# Shaping a minibinder against the twitching motility protein PilT

Target sequence: MVTLIVGKKGSGKTKKLIERANEAVKTSDGNVVVIEKGLKLTYDISHQARLVDSDSYSISGLDALAGFISGICAGNYDVTDIFVDSTLKIIGQDMKALEELIERMNKLSKEANVNIVLLVSADKSELPEGIESLATQI

Starting binder sequence: MSFAEKLIEEFEKYFKNDKSFEEAAERLEELRDEGYSDEEFFAIIIGILESISPEYAKFFLKQIQ

Predicted structure:
Amino acid sequence: MVTLIVGKKGSGKTKKLIERANEAVKTSDGNVVVIEKGLKLTYDISHQARLVDSDSYSISGLDALAGFISGICAGNYDVTDIFVDSTLKIIGQDMKALEELIERMNKLSKEANVNIVLLVSADKSELPEGIESLATQI
Amino acid sequence: MSFAEKLIEEFEKYFKNDKSFEEAAERLEELRDEGYSDEEFFAIIIGILESISPEYAKFFLKQIQ
């Protein structure tokens, strides 16, 4: 099941993402990938993780982000963890698109046996109804 | 010819002689029939290439533009 790190600015969500990505690097026997919109976490995340700048490939919108993540998994069978920073900035500030992304990522996570974590800059009250059945919030 | 088929042909044009890409090409043929939008399918190709090498993803993006 997809994991969400949810919070408004100043909630500590970036710190949570950094901590979980660095922990994944220590425990994973495979590759940890961190997708950003513009590289901002280079000095915070272990060099053993692969930092990917979505802007380098003009990845924008639901379909592009979902396809990009799917492609990374299809091209590298050793990926065990994918973290996405700035999810709403990449797909747009659209909760309907976020719900659809989570559904697609749950399918991918099951099929590719990969852990997927999405960082979402929003208040928990803004999330779609029934989100608890689609994702684990932290 | 569909957009997905054209993209697979472009992918093979540049990468068919590299064993690293044989499995990717087979996977793309399988994915073609799964009903992806053109944007999503293109992004799948870019993700595959990036996972192998960022330089390959950047090269392919230039060729398609």

The binder's third helix lies along a PilT helix running from Asp63 to Gly75, where target Gly67 and Gly71 allow a close approach. Beside it, target Val52, Phe68 and Ile72 form a nonpolar patch bordered by Arg50. The binder's fourth helix covers target Tyr57.

All structures and binding changes here are computed predictions, with nothing measured in a laboratory. Each trial mutates the best design so far, and only helpful sets are kept. Residues belong to the binder unless marked as target or PilT.

## The third helix and its neighbours

Problem 1. Glu39 touches target Asp63 and Ala64, Glu40 forms a salt bridge with target Arg104, and Ala43 sits against target Ala64, Gly67 and Phe68. What does Glu39His + Glu40Leu + Ala43Gln do?

Solution. It is predicted to be very harmful. No reliable binding arrangement emerges, so new contacts are unknown. Glutamine may be too large for alanine's snug position.

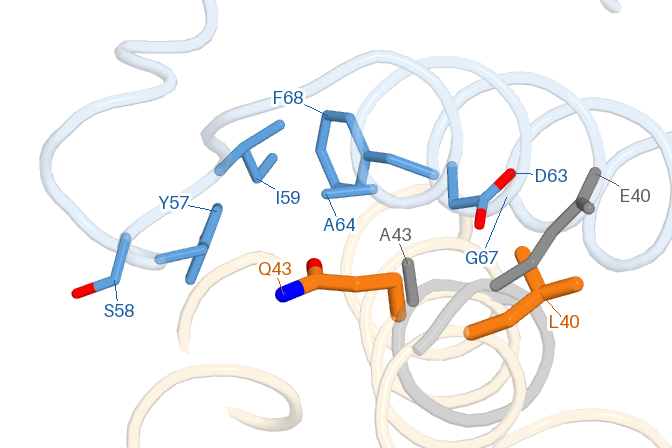
Ala43Gln and Glu40Leu near target Asp63, Ala64, Gly67 and Phe68, with old side chains gray, new ones orange and target residues blue. In every panel, a dashed line is a polar contact in that particular model; the text counts only contacts that most of the models share.

Problem 2. Ser37 hydrogen-bonds to target Asp63, while Glu40 and Glu50 pair with target Arg104 and Arg50, respectively. How does Ser37Asp + Glu40Lys + Glu50Met fare?

Solution. This trial is predicted to be strongly harmful. Met50 reaches target Ile72, but Asp37 and Lys40 face like charges at target Asp63 and Arg104. Repulsion probably outweighs the extra packing.

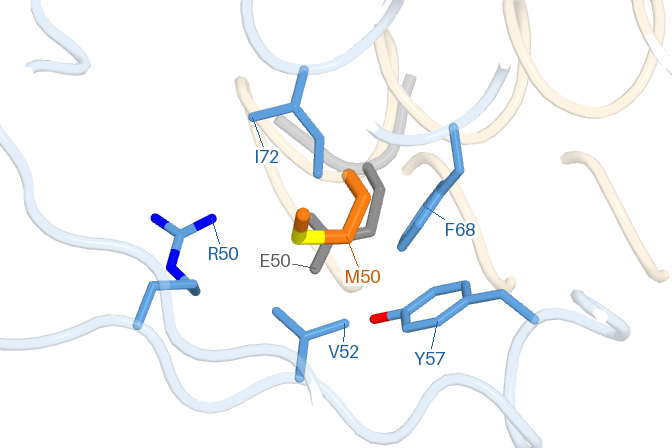
Glu50Met among target Arg50, Val52, Tyr57, Phe68 and Ile72.

Problem 3. Glu39 and Ala43 meet target Ala64, while Ser51 touches target Ile72 and hydrogen-bonds to the backbone of target Gly75. What follows from Glu39Arg + Ala43His + Ser51Arg?

Solution. The predicted effect is very harmful, and the binder cannot be placed with confidence. Larger side chains at 43 and 51 may push the helices apart.

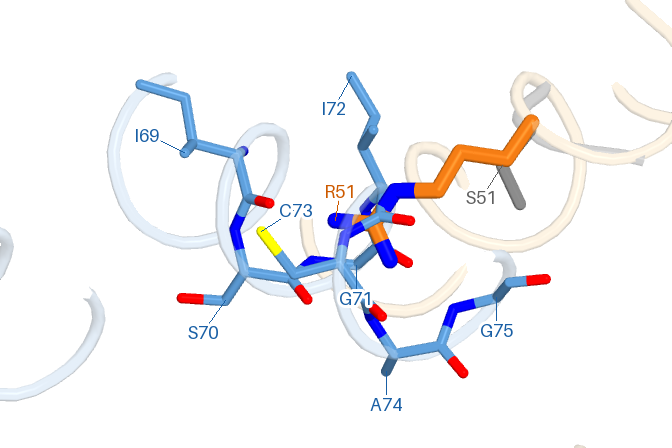
Ser51Arg, laid onto the earlier design's pose, near target Gly71, Ile72 and Gly75.

Problem 4. Ile48 covers target Gly71, Ala74 and Gly75, Glu50 pairs with target Arg50, and Leu61 touches target Tyr57. What about Ile48Lys + Glu50Gln + Leu61Ile?

Solution. Together they are predicted to be very harmful. Lys48 touches only target Gly71, Gln50 lacks the salt bridge, and Ser51 loses its hold, although Ile61 still meets the tyrosine. Lysine's charge may suit this nonpolar surface poorly.

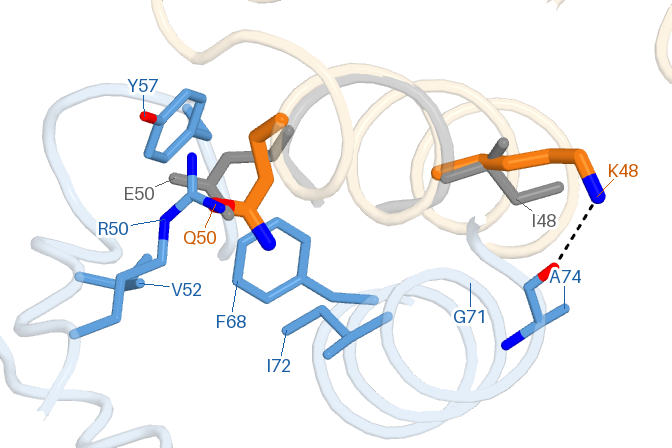
Glu50Gln and Ile48Lys beside target Arg50, Tyr57, Gly71 and Ala74.

## Around target Tyr57 and Ile72

Problem 5. Lys58 and Leu61 rest on target Tyr57, and Ala24 has no lasting target contact. How does Ala24Ile + Lys58Met + Leu61Phe compare?

Solution. The set is predicted to be helpful and becomes the best design so far. Met58 and Phe61 keep the tyrosine and extend to target Ser56 and Ser58, respectively, while Glu50 gains a hydrogen bond to target Tyr57. Broader nonpolar cover around the ring is a plausible reason. Ile24 makes no steady contact, though an indirect contribution is possible.

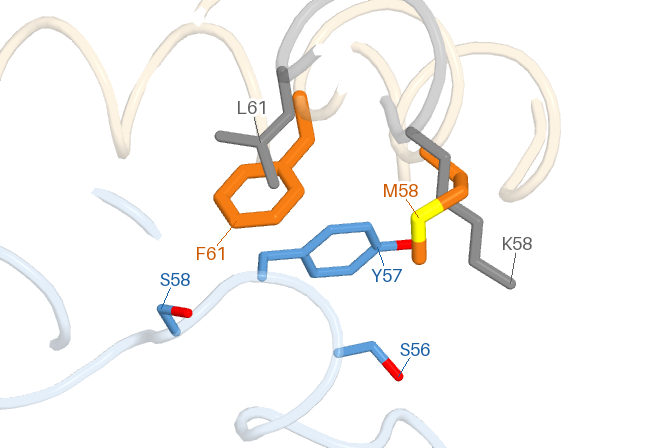
Leu61Phe and Lys58Met along target Ser56, Tyr57 and Ser58.

Problem 6. Arg27 and Ser51 hydrogen-bond to the target backbone at Ala74 and Gly75, respectively, and Ala57 touches target Tyr57. What does Arg27Phe + Ser51Gln + Ala57Ile do?

Solution. It is predicted to be strongly harmful. Phe27 rests on target Ala74 and Gln51 hydrogen-bonds to target Asn76, but the old backbone bonds vanish. Target Tyr57 loses Met58 and its hydrogen bond with Glu50, suggesting that branched Ile57 crowds the ring.

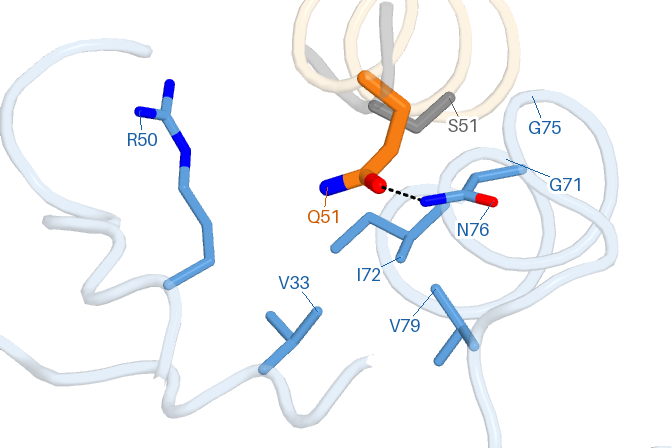
Ser51Gln near target Ile72, Gly75 and Asn76.

Problem 7. Glu50 lies on the nonpolar patch, with a salt bridge to target Arg50 and a hydrogen bond to target Tyr57. Ser51 bonds to target Gly75, and Arg32 has no steady partner. What comes of Arg32Lys + Glu50Trp + Ser51Ile?

Solution. Predicted to be helpful, these mutations are carried forward. Trp50 gives up glutamate's side-chain bonds but keeps its packing and adds target Val33 and Ile72. Ile51 touches target Ile72, Gly75, Asn76 and Val79. Both form backbone hydrogen bonds with target Arg50, and Pro54 gains one with target Tyr57, while Lys32 stays unengaged. Burying more nonpolar surface probably repays the lost polar bonds, though no mutation is tested alone.

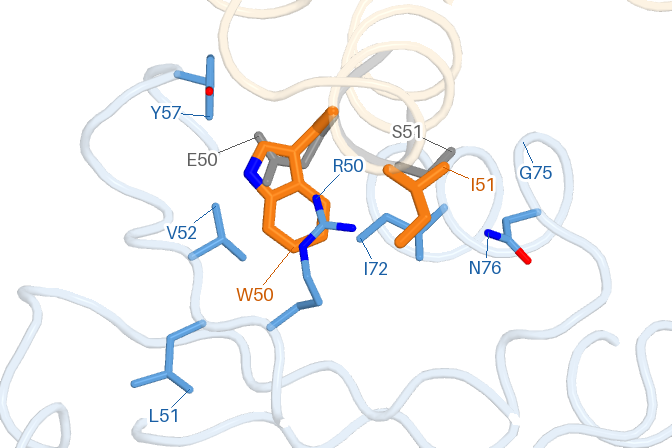
Glu50Trp and Ser51Ile against target Arg50, Val52, Tyr57, Ile72 and Asn76.

## Along the target helix

Problem 8. Glu39 touches target Ala64, Gly47 grazes target Phe68, Gly71 and Ile72, and Phe61 covers target Tyr57 and Ser58. How does Glu39Trp + Gly47Tyr + Phe61Ala fare?

Solution. A very harmful effect is predicted. Tyr47 meets target Ile72, the binder shifts, and Ile48 loses its packing and backbone bond with target Gly71. The new ring probably wedges the helices apart, while Ala61 offers target Tyr57 less surface.

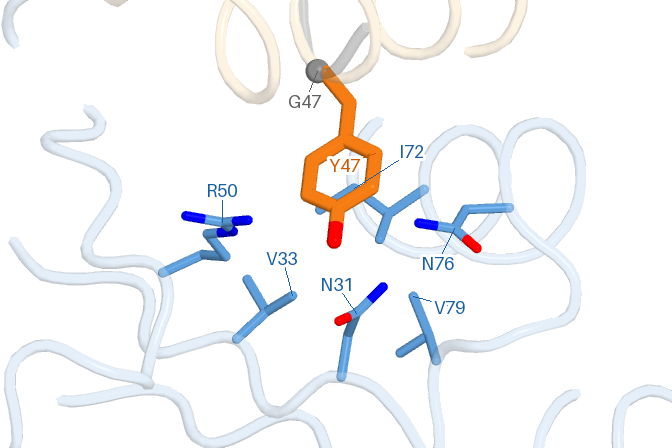
Gly47Tyr near target Val33, Ile72 and Val79, with the old binder laid onto the new pose.

Problem 9. Ile44 sits on target Gly67, and Ala57 and Phe61 touch target Tyr57. What about Ile44Leu + Ala57Leu + Phe61Tyr?

Solution. The trial is predicted to be harmful. Leu44 reaches target Gly71 and Tyr61 hydrogen-bonds to target Ser58. However, Trp50 loses target Phe68, Met58 loses target Ser56, and Pro54's bond disappears. Extra bulk around target Tyr57 may disturb the fit.

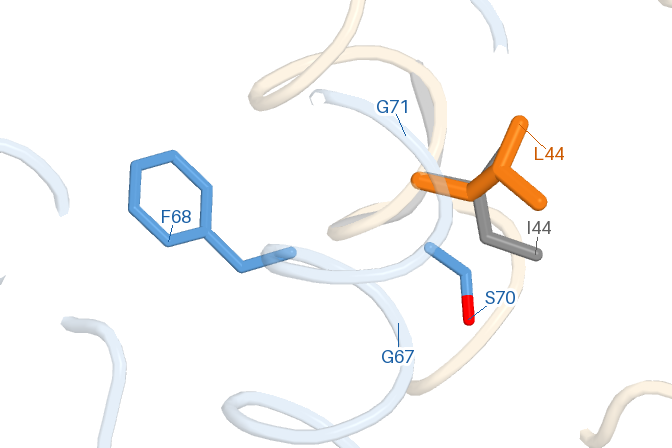
Ile44Leu over target Gly67 and Gly71.

Problem 10. Ile48 spans target Gly71, Ala74 and Gly75, whereas Phe11 and Gln65 lack steady contacts. What does Phe11Val + Ile48Ala + Gln65Asn change?

Solution. It is predicted to be harmless but brings no gain, so it is not kept. Ala48 touches only target Gly71, preserving the backbone bond, while Ile24 and Arg27 pick up target Gly75 and Ala74. They may compensate for the smaller side chain.

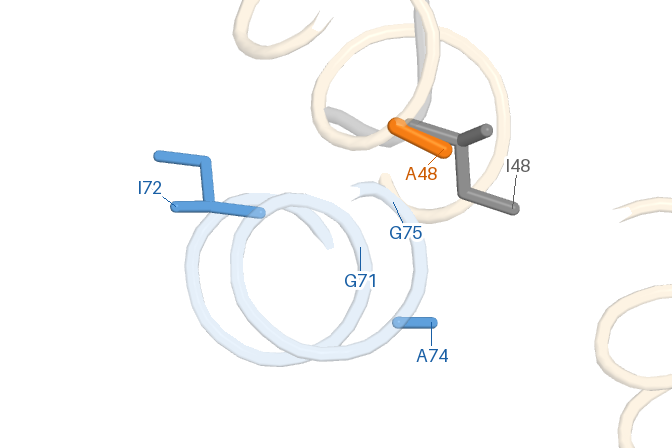
Ile48Ala beside target Gly71, Ala74 and Gly75.

Problem 11. Glu40 pairs with target Arg104 but lies near acidic target Asp63. Ile48 covers target Gly71, Ala74 and Gly75, and Ile52 skims the last of these. How does Glu40Ser + Ile48Met + Ile52Ser compare?

Solution. The predicted effect is neutral, leaving the best design so far unchanged. Met48 retains isoleucine's contacts, and Ser40 hydrogen-bonds to the backbone of target Asp63. That bond and reduced repulsion may offset the lost salt bridge.

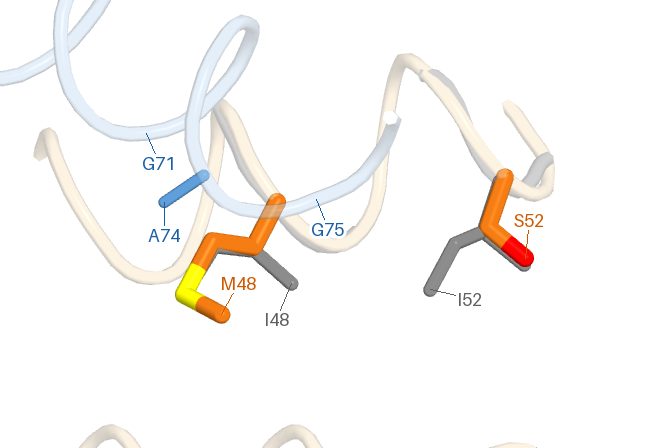
Ile48Met and Ile52Ser near target Gly71, Ala74 and Gly75.

Problem 12. Arg27 now hydrogen-bonds to target Tyr77, Glu40 pairs with target Arg104, and Phe61 covers target Tyr57 and Ser58. What follows from Arg27Leu + Glu40Gln + Phe61Ala?

Solution. This set is predicted to be very harmful. The hydrogen bond and salt bridge go, and Ala61 keeps only target Tyr57. Since trial 11 tolerates losing that bridge, removal of the phenyl ring is a likelier cause, though unproven.

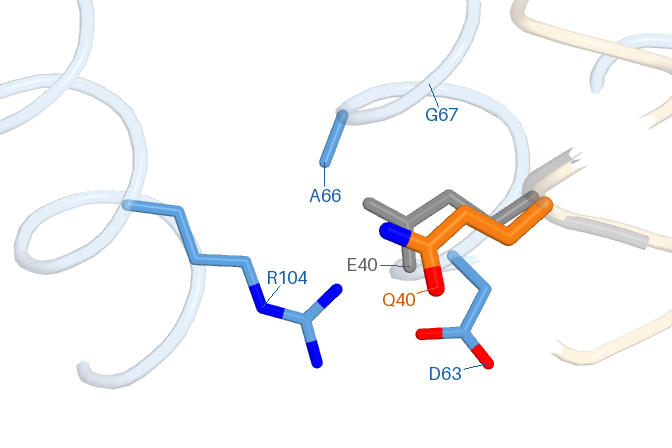
Glu40Gln near target Asp63 and Arg104.

Problem 13. Glu39 touches target Ala64, Ile48 lies over target Gly71, and Ile51 contacts target Ile72, Gly75, Asn76 and Val79. What does Glu39Asn + Ile48Ala + Ile51Glu do?

Solution. The combination is predicted to be strongly harmful. Glu51 gains a salt bridge with target Arg50 and a hydrogen bond to target Asn31, yet packs only against target Gly75. Asn39 hardly reaches the target. With Ile48Ala tolerated in trial 10, suspicion falls on placing a charge where nonpolar packing was: new polar bonds need not repay the cost of shedding water.

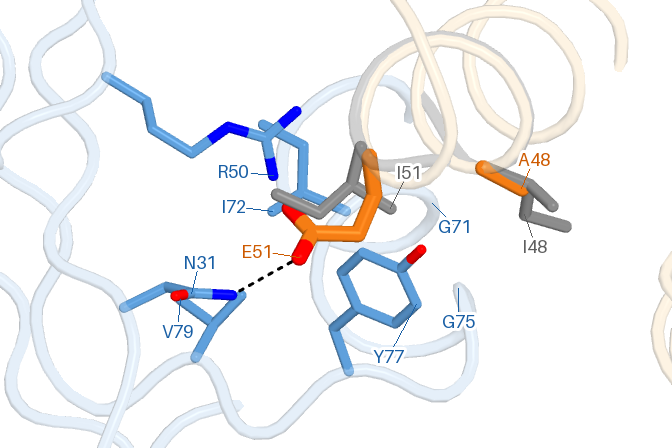
Ile51Glu and Ile48Ala among target Asn31, Arg50, Gly71 and Gly75.

Problem 14. Arg27 bonds to target Tyr77, Ile44 rests on target Gly67, and Ala57 meets target Tyr57. How does Arg27Asp + Ile44Val + Ala57Ser fare?

Solution. It is predicted to be very harmful. Asp27 disengages, while Val44 keeps its contact. Ser57 hydrogen-bonds to target Tyr57 as Pro54's bond disappears, and Ile48 loses target Ala74. These modest changes do not clearly explain so large an effect.

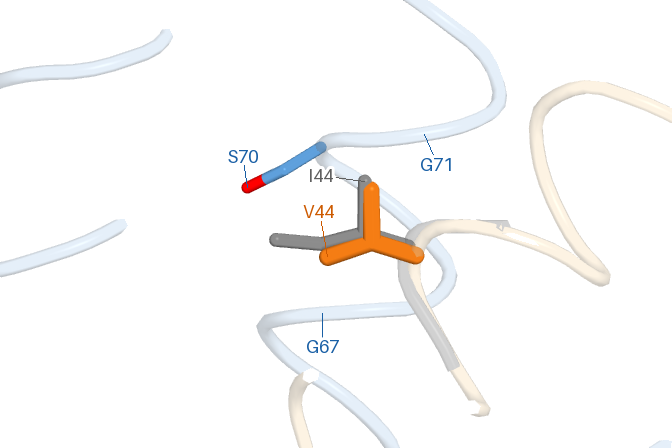
Ile44Val beside target Gly67, Ser70 and Gly71.

Problem 15. Arg27 bonds to target Tyr77, Glu39 lies near target Asp63, and Ile51 reaches from target Ile72 to Val79. What about Arg27Gln + Glu39Lys + Ile51Ala?

Solution. These mutations are predicted to be harmless, with no gain to carry forward. Gln27 only brushes target Tyr77, Lys39 hydrogen-bonds to the backbone of target Ser60, and Ala51 keeps isoleucine's partners except target Val79. A small nonpolar residue apparently suffices at 51, although Lys39 may compensate.

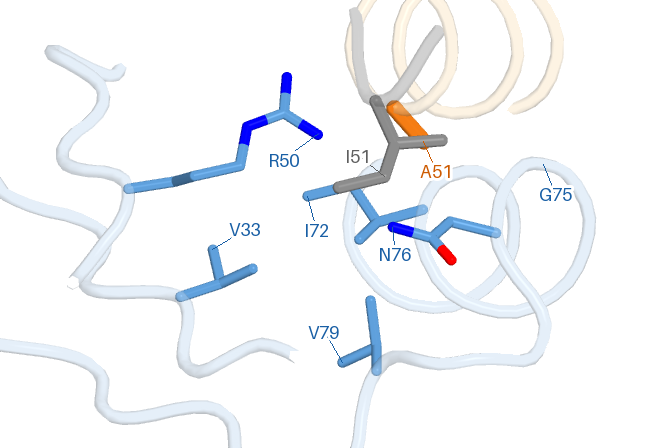
Ile51Ala near target Ile72, Gly75, Asn76 and Val79.

## The centre and flanks of the site

Problem 16. Glu39 touches target Ala64, Gly47 lies close to target Phe68 and Gly71, and Ile48 shares a backbone bond with that glycine. What comes of Glu39Ile + Gly47Ser + Ile48Tyr?

Solution. A harmful effect is predicted. Ile39 adds target Asp63 and Ser47 presses on target Phe68 and Gly71, but Tyr48 lacks the backbone bond and Ile51 leaves target Gly75, Asn76 and Val79. Added bulk probably prevents close seating of the helix.

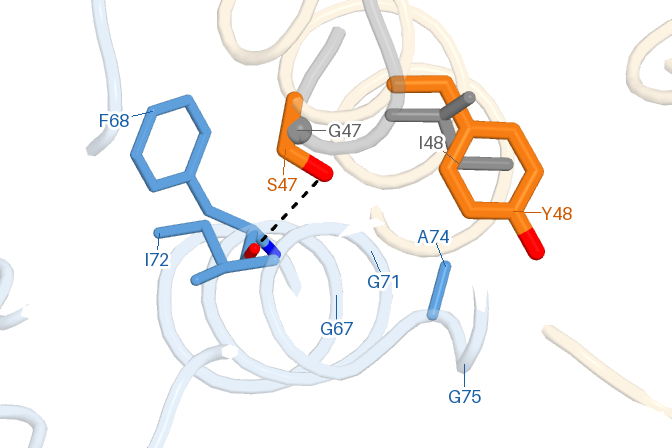
Ile48Tyr and Gly47Ser against target Phe68, Gly71 and Ala74.

Problem 17. Ala57, Met58 and Phe61 all contact target Tyr57. What does Ala57Leu + Met58Val + Phe61Ile do?

Solution. The trial is predicted to be harmful. Leu57 still touches the ring, but Val58 loses contact, Ile61 scarcely reaches it, and Pro54's bond goes. Side chains that branch near the backbone seem to lack the reach needed at 58 and 61.

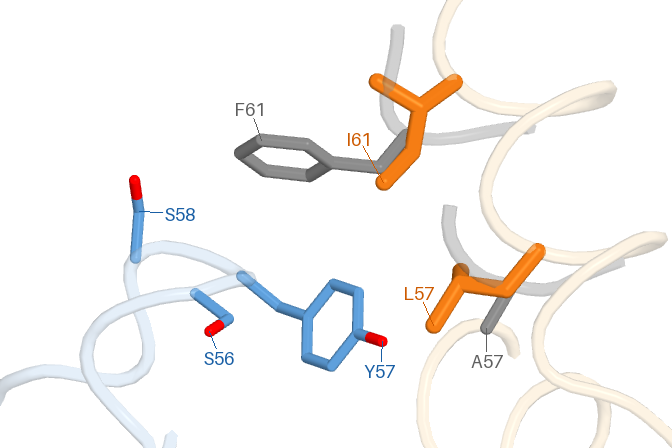
Phe61Ile and Ala57Leu along target Ser56, Tyr57 and Ser58.

Problem 18. Ser37 hydrogen-bonds to target Asp63, Glu40 pairs with target Arg104, and Ile52 grazes target Gly75. How does Ser37Asp + Glu40Lys + Ile52Met compare?

Solution. It is predicted to be strongly harmful. Asp37 loses contact, Lys40 faces positive target Arg104, and Ile48 loses its backbone bond, while Met52 remains peripheral. Trial 2 shares the charged pair and the outcome, pointing to mismatched charges without separating the two mutations.

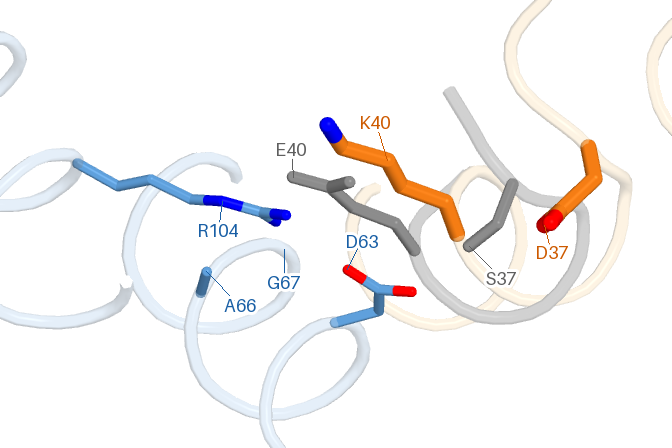
Glu40Lys and Ser37Asp near target Asp63 and Arg104.

## The whole interface

The best design overall comes from trial 7 and carries Ala24Ile + Arg32Lys + Glu50Trp + Ser51Ile + Lys58Met + Leu61Phe. Its interface is confidently modelled and predicted to be far better than the starting one.

Final binder sequence: MSFAEKLIEEFEKYFKNDKSFEEIAERLEELKDEGYSDEEFFAIIIGILWIISPEYAMFFFKQIQ

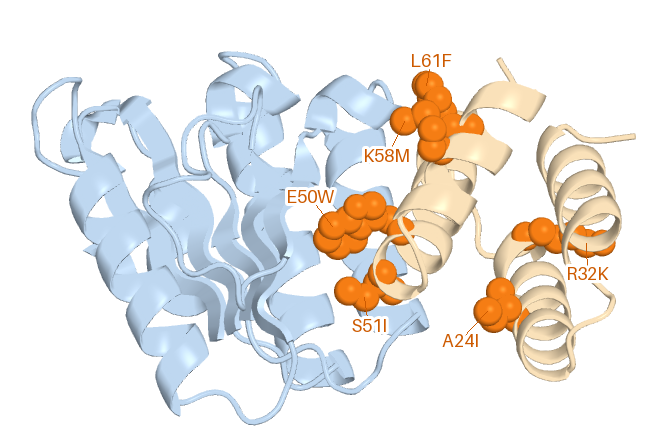
The final complex, with the target pale blue, the binder pale orange and side chains that differ from the start as orange spheres.

Because mutations come in sets, preferences at single positions are inferences. The predictions favor nonpolar cover of the patch around target Ile72, with tryptophan at 50 and isoleucine at 51, where alanine is tolerated but long polar or charged residues fare poorly. Around target Tyr57, they favor the reach of Met58 and Phe61 beside a small Ala57.

Where the helices meet, they favor keeping Ala43 and Gly47 small and retaining Ile44. Position 48 accepts isoleucine, alanine or methionine, each preserving the backbone bond to target Gly71. Near target Asp63 and Arg104, they favor Ser37 with glutamate or serine at 40. They disfavor bulk between the helices, shorter side chains at 58 and 61, and Asp37 combined with Lys40.